Student: The target is riboflavin kinase from the Patescibacteria group: MKNKVKNLFVNQKSDNTWLSGEVIRGRGFAKKIKSPTLNFNNPKVLLGQREGVYACFLKINNKTYQGVLYYGPRLILKEKKNIIEIFVFDFNREIYGETVFFRLAGFIREPKNFSDFISLQKQLKQDCSEAIKTLESTKQ

The starting nanobody is: EVQLVESGGGLVQAGGSLRLFCAASGFTIDDKFMAWLRQAPGKRREWVALIIIGDYTDYADSVKDRFTISRDNAKNTVSLQMNSLKPEDTAIYFCARIGGEGGLLWGQGTQVTVSS

Predicted complex (target, then binder):
């Protein structure tokens, strides 16, 4: 019985699986760096997915975007529950309460804790670069 | 009308240099994610160089240390300096803006031909 339940929870989403979520307000850290991210009310849509950073496509109001998705705990805040947070390339509108669709396009790296803001920013730039390369080779 | 127009392509001997330019109109390139890609005959389009937030740059391994991407916000252009050119660099080179609605905006491309 436990092995069957375990196998059900170890489930990887396909590259073509579109998921959805309602955008909620985050913790406010992203506003200070003028790089707004989308936070979602139901991270359980990725239950069983490998924690980490992913390249992704998004649909917002039926328009396609590209971005970087984080799935995992907020390690800096020592929180244990997983979140979904997406940085959308060249997107700077507040859309709280709206439904957004997203699709994972490739795994980039495992979750990582950071001791300072400079190291975090450098990793975010590297993540963006890797996501762009991954998305260039992937069908929307 | 939003568009990207590439220029500066041409014929050059192996070991030579070229500088490509990409002029943007209808938007400003400040803080935009910009890229150069290329497509050789019979091959898939591949990325070449990238410039993103804080002017962080990245390059394909095959062009690293030979090519340099840069932007000129005052002229609203992105450029690609190509040194030590090889016949394998022969391709149509495309400028792109990455992100925003639709995900990508492409130029029409400029031909670079490197003779041996």
């Amino acid at each position: 019985m436990k092995n069957k339940v375990k196998n059900l929870f170890v489930n990887q989403k396909s590259d073509n699986t579109w998921l959805s979520g309602e955008v909620i307000r985050g913790r406010g850290f992203a506003k200070k760096i003028k790089s707004p991210t989308l936070n979602f009310n139901n991270p359980k849509v990725l239950l069983g997915q490998r924690e980490g950073v992913y390249a992704c496509f998004l649909k917002i109001n039926n328009k396609t975007y590209q971005g970087v998705l984080y799935y995992g705990p907020r390690l800096i805040l020592k929180e244990k529950k997983n979140i979904i947070e997406i940085f959308v390339f060249d997107f700077n509108r507040e859309i709280y309460g709206e439904t957004v669709f997203f699709r994972l396009a490739g795994f980039i790296r495992e979750p990582k804790n950071f001791s300072d803001f400079i190291s975090l920013q450098k990793q975010l730039k590297q993540d963006c670069s890797e996501a762009i390369k991954t998305l260039e080779s992937t069908k929307q | 009308e939003v568009q990207l127009v590439e220029s500066g392509g041409g014929l050059v001997q192996a070991g030579g240099s070229l500088r490509l330019f990409c002029a943007a109109s209808g938007f400003t390139i400040d803080d935009k994610f910009m890229a150069w890609l290329r497509q050789a005959p019979g091959k898939r389009r591949e990325w070449v160089a990238l410039i993103i937030i804080g002017d962080y740059t990245d390059y394909a391994d095959s062009v690293k240390d030979r090519f340099t991407i840069s932007r000129d916000n005052a002229k609203n252009t992105v450029s690609l300096q190509m040194n030590s050119l090889k016949p394998e660099d022969t391709a149509i080179y495309f400028c792109a803006r990455i992100g925003g609605e639709g995900g990508l905006l492409w130029g029409q491309g400029t031909q670079v031909t490197v003779s041996s």

Tutor: Every structure and binding outcome here is a prediction, with no affinity measurement behind it.

Student: Numbering each chain sequentially, round 1 makes F33W in the nanobody's CDR1. F33 rests against target F89, C128 and I132. What happens?

Tutor: The modelled interaction is about the same, so the parent sequence stays. The larger ring also reaches target F87, but binder K32 loses touch with target D90, perhaps offsetting the gain.

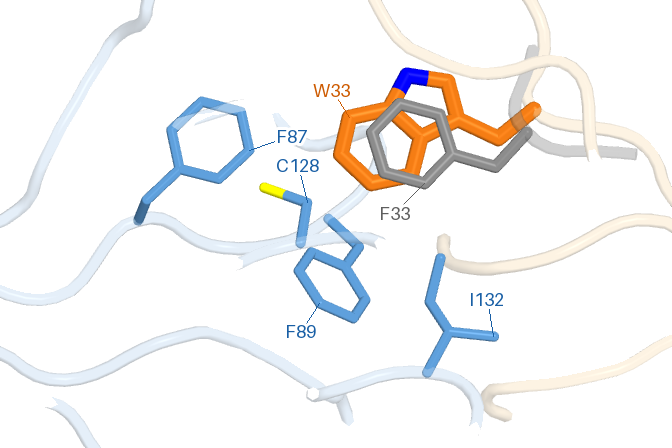
F33W near target F87, F89, C128 and I132, with the old side chain gray, the new one orange and target residues blue. Each close-up shows one of several predicted models, with close polar atoms joined by dashes; only those that persist from model to model count as bonds in the text.

Student: Round 2 pairs Y56K in CDR2 with G102R in CDR3. Y56 lies against target K125, and G102 makes a backbone hydrogen bond with target T64.

Tutor: The modelled interaction gets much weaker, with no reliable placement of the nanobody. Lysine might repel K125, or arginine might disturb the backbone pairing.

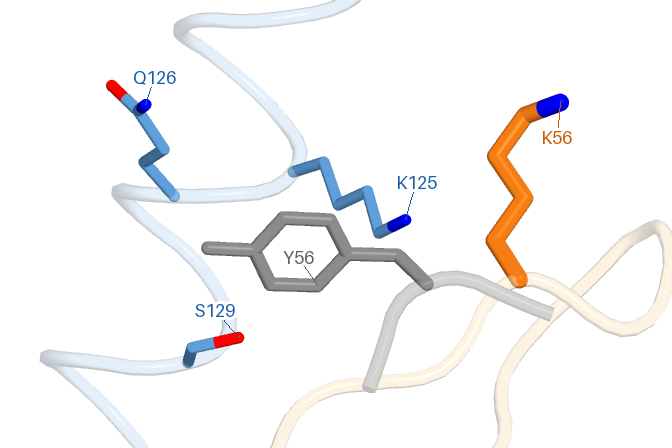
Y56K with target K125, Q126 and S129.

Student: Round 3 tries F33S and L50V. Besides F33's contacts, there is L50 in CDR2, touching target S129 and I132.

Tutor: This gives a far weaker modelled interaction and no dependable binding geometry. Both side chains shrink, probably leaving the hydrophobic surface around I132 poorly covered.

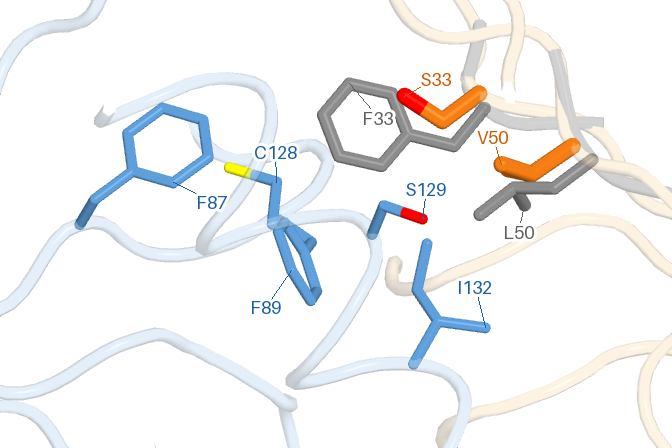
F33S and L50V with target F87, F89, C128, S129 and I132.

Student: Round 4 combines F33Y, at that same hydrophobic patch, with G103K in CDR3, where glycine grazes target T64 and Q66.

Tutor: Again the modelled interaction weakens sharply, and the arrangement is uncertain. Since tryptophan fits at 33, size alone seems an unlikely cause. The hydroxyl or the lysine could be responsible.

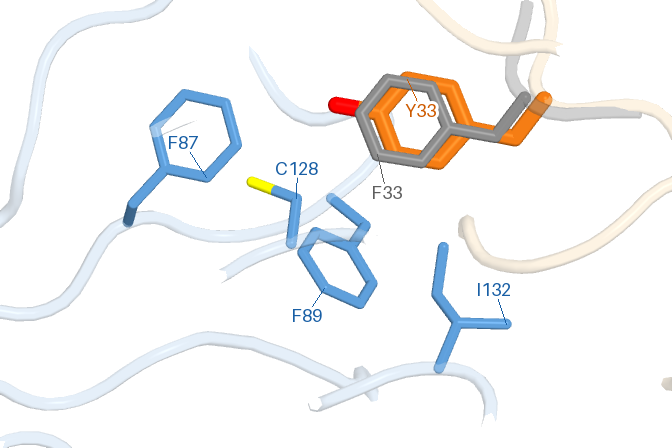
F33Y with target F87, F89, C128 and I132.

Student: What about G99S with G100N in round 5? In CDR3, G99 brushes target Q66, F89 and D90, while G100 hydrogen-bonds to the F89 backbone.

Tutor: The modelled interaction becomes much weaker, and no trustworthy complex emerges. Glycine permits tight approaches and unusual backbone angles, which this loop may need.

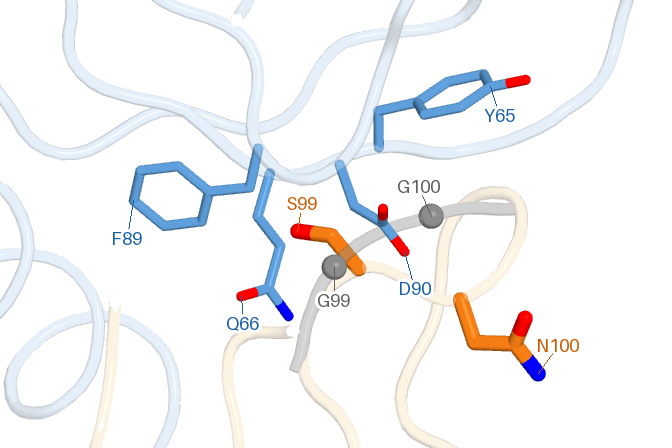
G99S and G100N with target Y65, Q66, F89 and D90.

Student: Round 6 revisits F33W, alongside L104M. F33 meets target F89, C128 and I132, and L104 in CDR3 only skims target Q66 and E136.

Tutor: The modelled interaction gets stronger, and both substitutions enter the parent sequence. W33 again adds target F87, while M104 stays as peripheral as leucine. F33W alone was neutral, so methionine or the combination seems to matter, though the contacts don't show why.

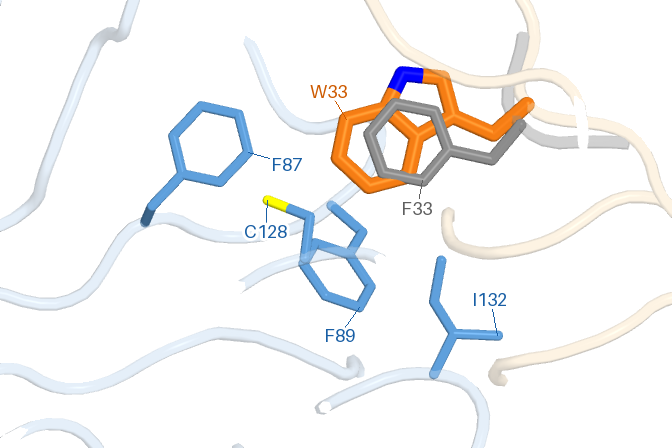
F33W with target F87, F89, C128 and I132.

Student: Round 7 makes I53F in CDR2, where isoleucine contacts just target K125.

Tutor: A stronger modelled interaction results, and F53 joins W33 and M104 in the parent sequence. The ring touches target F87, L124 and C128 as well as K125, and binder I52 gains contact with target I132. Phenylalanine probably fills a hydrophobic recess between strand and helix that isoleucine cannot reach.

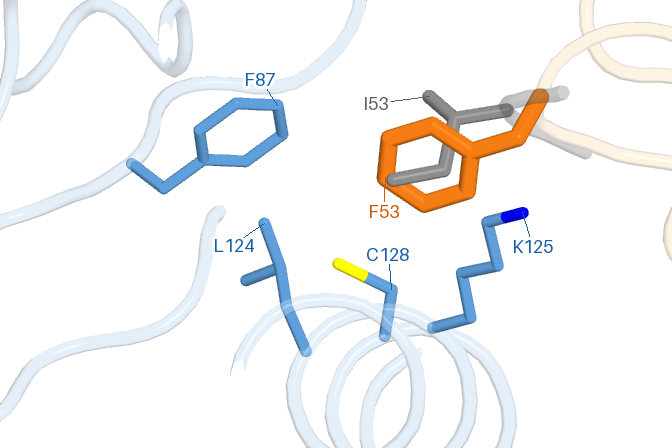
I53F with target F87, L124, K125 and C128.

Student: Round 8 tests G100Q alone, at the glycine bonded to target F89's backbone.

Tutor: The modelled interaction gets weaker. That hydrogen bond disappears, and Q100 merely grazes target T64. The parent's salt bridges from binder K32 to target D90 and binder E101 to target K63 also go, as does E101's contact with target Y65. A side chain here apparently displaces the loop.

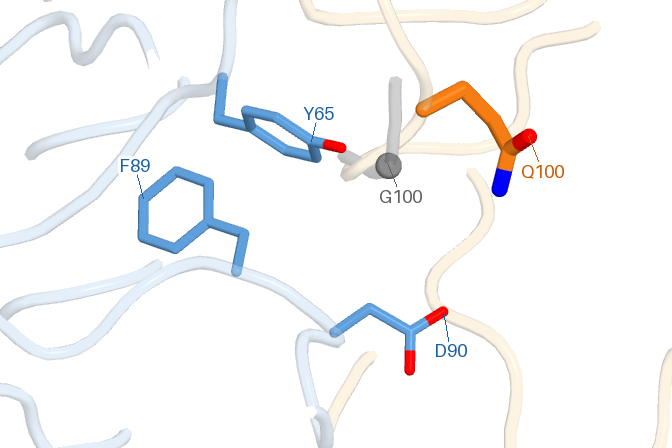
G100Q with target Y65, F89 and D90.

Student: Round 9 brings Y56L with G102R. In the current parent, Y56 touches target K125 and Q126, and G102 still bonds to target T64.

Tutor: The modelled interaction is far weaker, with no credible docking. Leucine adds no charge, so repulsion at 56 cannot explain both this and round 2. Losing the ring or adding R102 could.

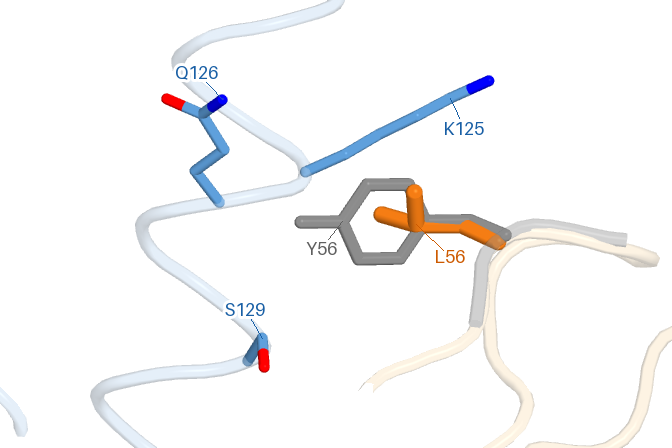
Y56L with target K125, Q126 and S129.

Student: Round 10 makes D58K and G100I. D58 in CDR2 has a hydrogen bond to target S129 and a salt bridge to target K133; G100 pairs with target F89.

Tutor: The pair greatly weakens the modelled interaction, leaving the nanobody's position unresolved. K58 would face another lysine, and branched isoleucine may crowd the backbone pairing.

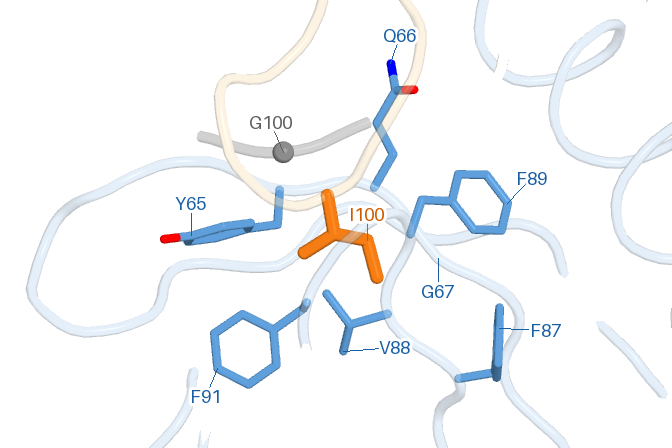
G100I, laid onto the earlier design's pose, with target Y65, Q66, G67, F87, V88, F89 and F91.

Student: Round 11 takes Y56N and G103R, replacing the ring against target K125 and Q126 and the glycine near target T64 and Q66.

Tutor: Here too the modelled interaction is much weaker, without a convincing complex. Asparagine offers less surface, and arginine may crowd the loop, but their effects cannot be separated.

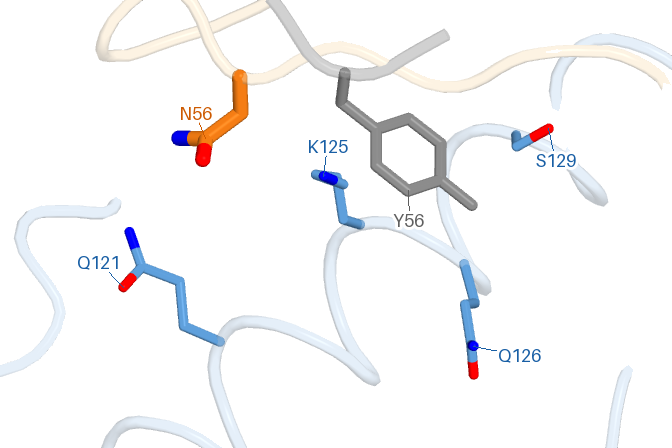
Y56N with target Q121, K125, Q126 and S129.

Student: In round 12, Y56E alone replaces that tyrosine on target K125 and Q126.

Tutor: The modelled interaction weakens substantially. Despite its opposite charge, E56 hardly reaches K125. Binder L50 and I52 both lose target I132, and I52 also loses target C128. The ring likely helps seat CDR2 on the helix, which fits every replacement tried here.

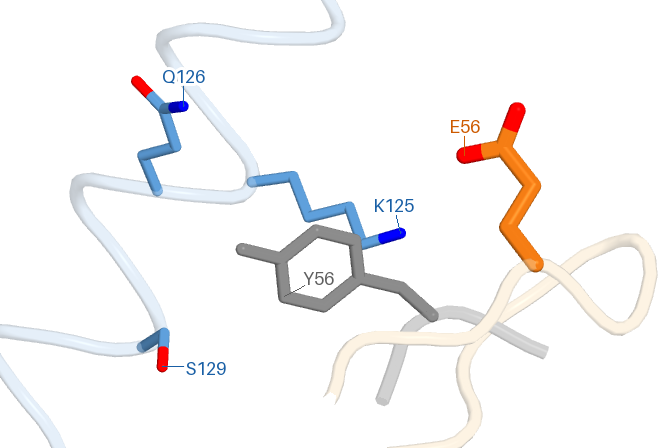
Y56E with target K125, Q126 and S129.

Student: Round 13 combines L50Y and F53L. L50 covers target S129 and I132; F53 meets target F87, L124, K125 and C128.

Tutor: The result is a much weaker modelled interaction with no settled orientation. Tyrosine may be too bulky at 50, and leucine may underfill the recess at 53.

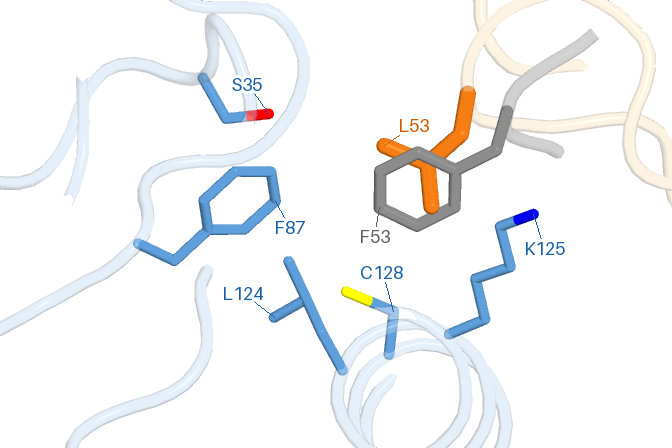
F53L with target S35, F87, L124, K125 and C128.

Student: Round 14 uses D58R and G102R, at the residues bonded to target S129 and K133, and to target T64, respectively.

Tutor: The modelled interaction gets far weaker. The arginines only brush S129 and T64, with both hydrogen bonds and the salt bridge gone, and binder I52 loses target C128. A positive charge probably suits K133 poorly, although R102 may contribute too.

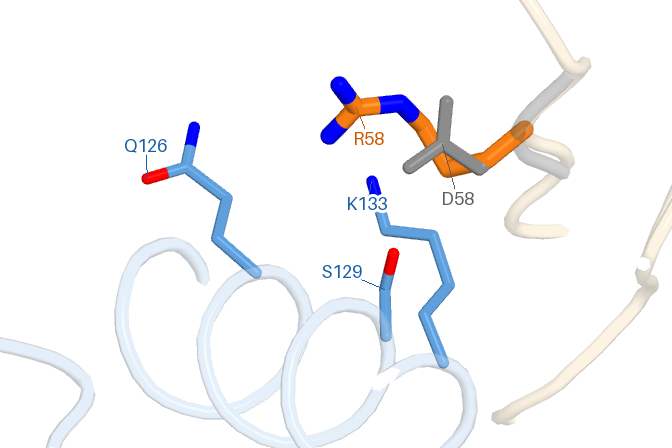
D58R with target Q126, S129 and K133.

Student: Round 15 tries L50S with F53W, again changing the leucine on target S129 and I132 and the ring among target F87, L124, K125 and C128.

Tutor: The modelled interaction weakens. S50 retains only a light touch on S129, W53 keeps the ring's contacts except C128, and binder I52 loses target I132. Thinner hydrophobic coverage of the helix is a plausible cause, but neither substitution is isolated.

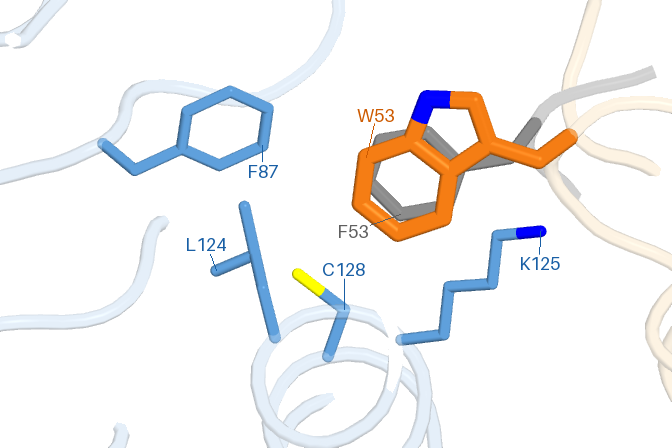
F53W with target F87, L124, K125 and C128.

Student: Round 16 makes I98L and G100M in CDR3. I98 touches target I132, and G100 bonds to target F89.

Tutor: The modelled interaction comes out much weaker. L98 keeps I132, but M100 loses the backbone bond and just skims target D90. Binder R97 replaces K32 as D90's salt-bridge partner, and binder I52 loses I132. Given round 8, losing glycine is the likelier cause.

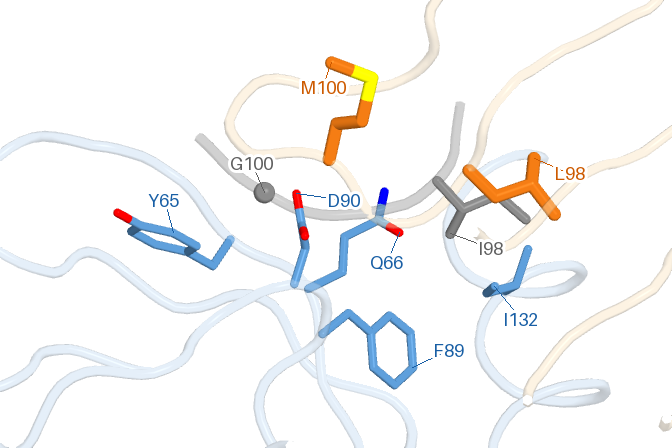
I98L and G100M with target Y65, Q66, F89, D90 and I132.

Student: Round 17 is E101F in CDR3. The glutamate lies against target K63 and Y65, forming a salt bridge with K63.

Tutor: It makes the modelled interaction much weaker. F101 finds no lasting target contact, binder G100 and G102 lose their backbone bonds, and target D90 again switches from binder K32 to R97. E101 appears to anchor the whole loop.

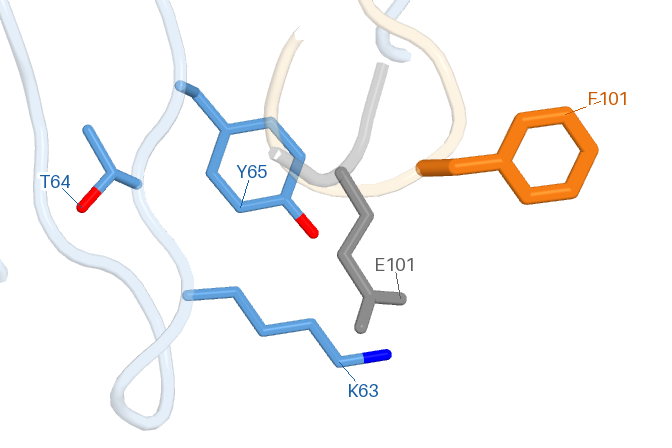
E101F with target K63, T64 and Y65.

Student: Round 18 makes G103D, at the glycine lightly touching target T64 and Q66.

Tutor: The modelled interaction gets weaker. D103 grazes target K139 instead, binder R45 gains a backbone hydrogen bond to target Q140, and binder K32 loses its bridge to target D90. With positive residues here also appearing in weaker designs, glycine's small size or flexibility may matter more than charge.

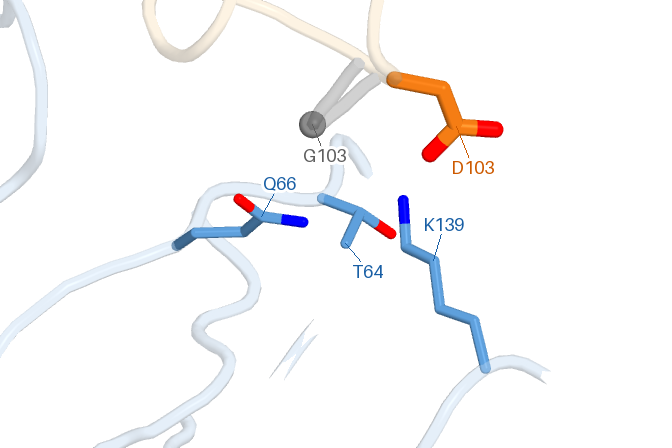
G103D with target T64, Q66 and K139.

Student: Which design is best overall?

Tutor: The round 7 design, carrying F33W, I53F and L104M. Its modelled interaction is much stronger than the starting nanobody's, though the predicted interface is only moderately certain.

Its sequence is: EVQLVESGGGLVQAGGSLRLFCAASGFTIDDKWMAWLRQAPGKRREWVALIIFGDYTDYADSVKDRFTISRDNAKNTVSLQMNSLKPEDTAIYFCARIGGEGGMLWGQGTQVTVSS

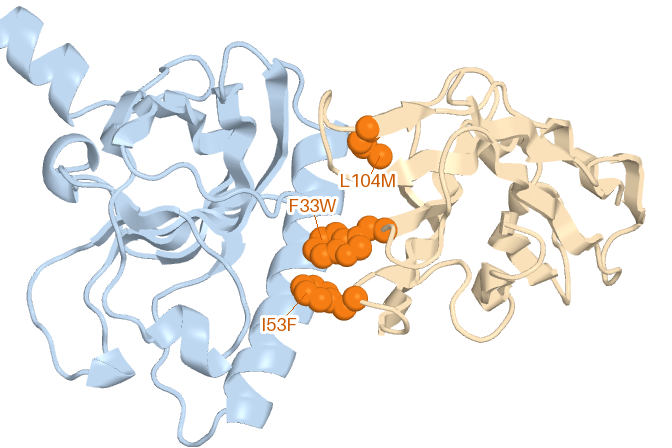
The final complex, with the target pale blue, the binder pale orange and side chains that differ from the start as orange spheres.

Student: What does this target want from a binder?

Tutor: The predictions favor hydrophobic coverage of target F87, F89, L124, C128 and I132. The binder supplies this through tryptophan or phenylalanine at 33, phenylalanine at 53, and aliphatic L50, I52 and I98. Tyrosine is favored at binder position 56, against target K125 and Q126. M104 accompanies a predicted gain, for unclear reasons.

They also favor acidic binder residues facing target lysines: D58 for K133 and E101 for K63. Binder K32 and R45 pair with target D90 and E136, and framework L37, W47 and W106 rest against the helix, though none of these five was varied. In CDR3, glycines at 100 and 102 bond to the backbones of target F89 and T64.

The predictions argue against replacing G100, G103, Y56 or E101, each of which weakens the modelled interaction when changed alone. Positive charge at 58, arginine at 102, resizing L50 and shrinking the rings at 33 or 53 also look unfavorable, but that evidence comes from paired substitutions.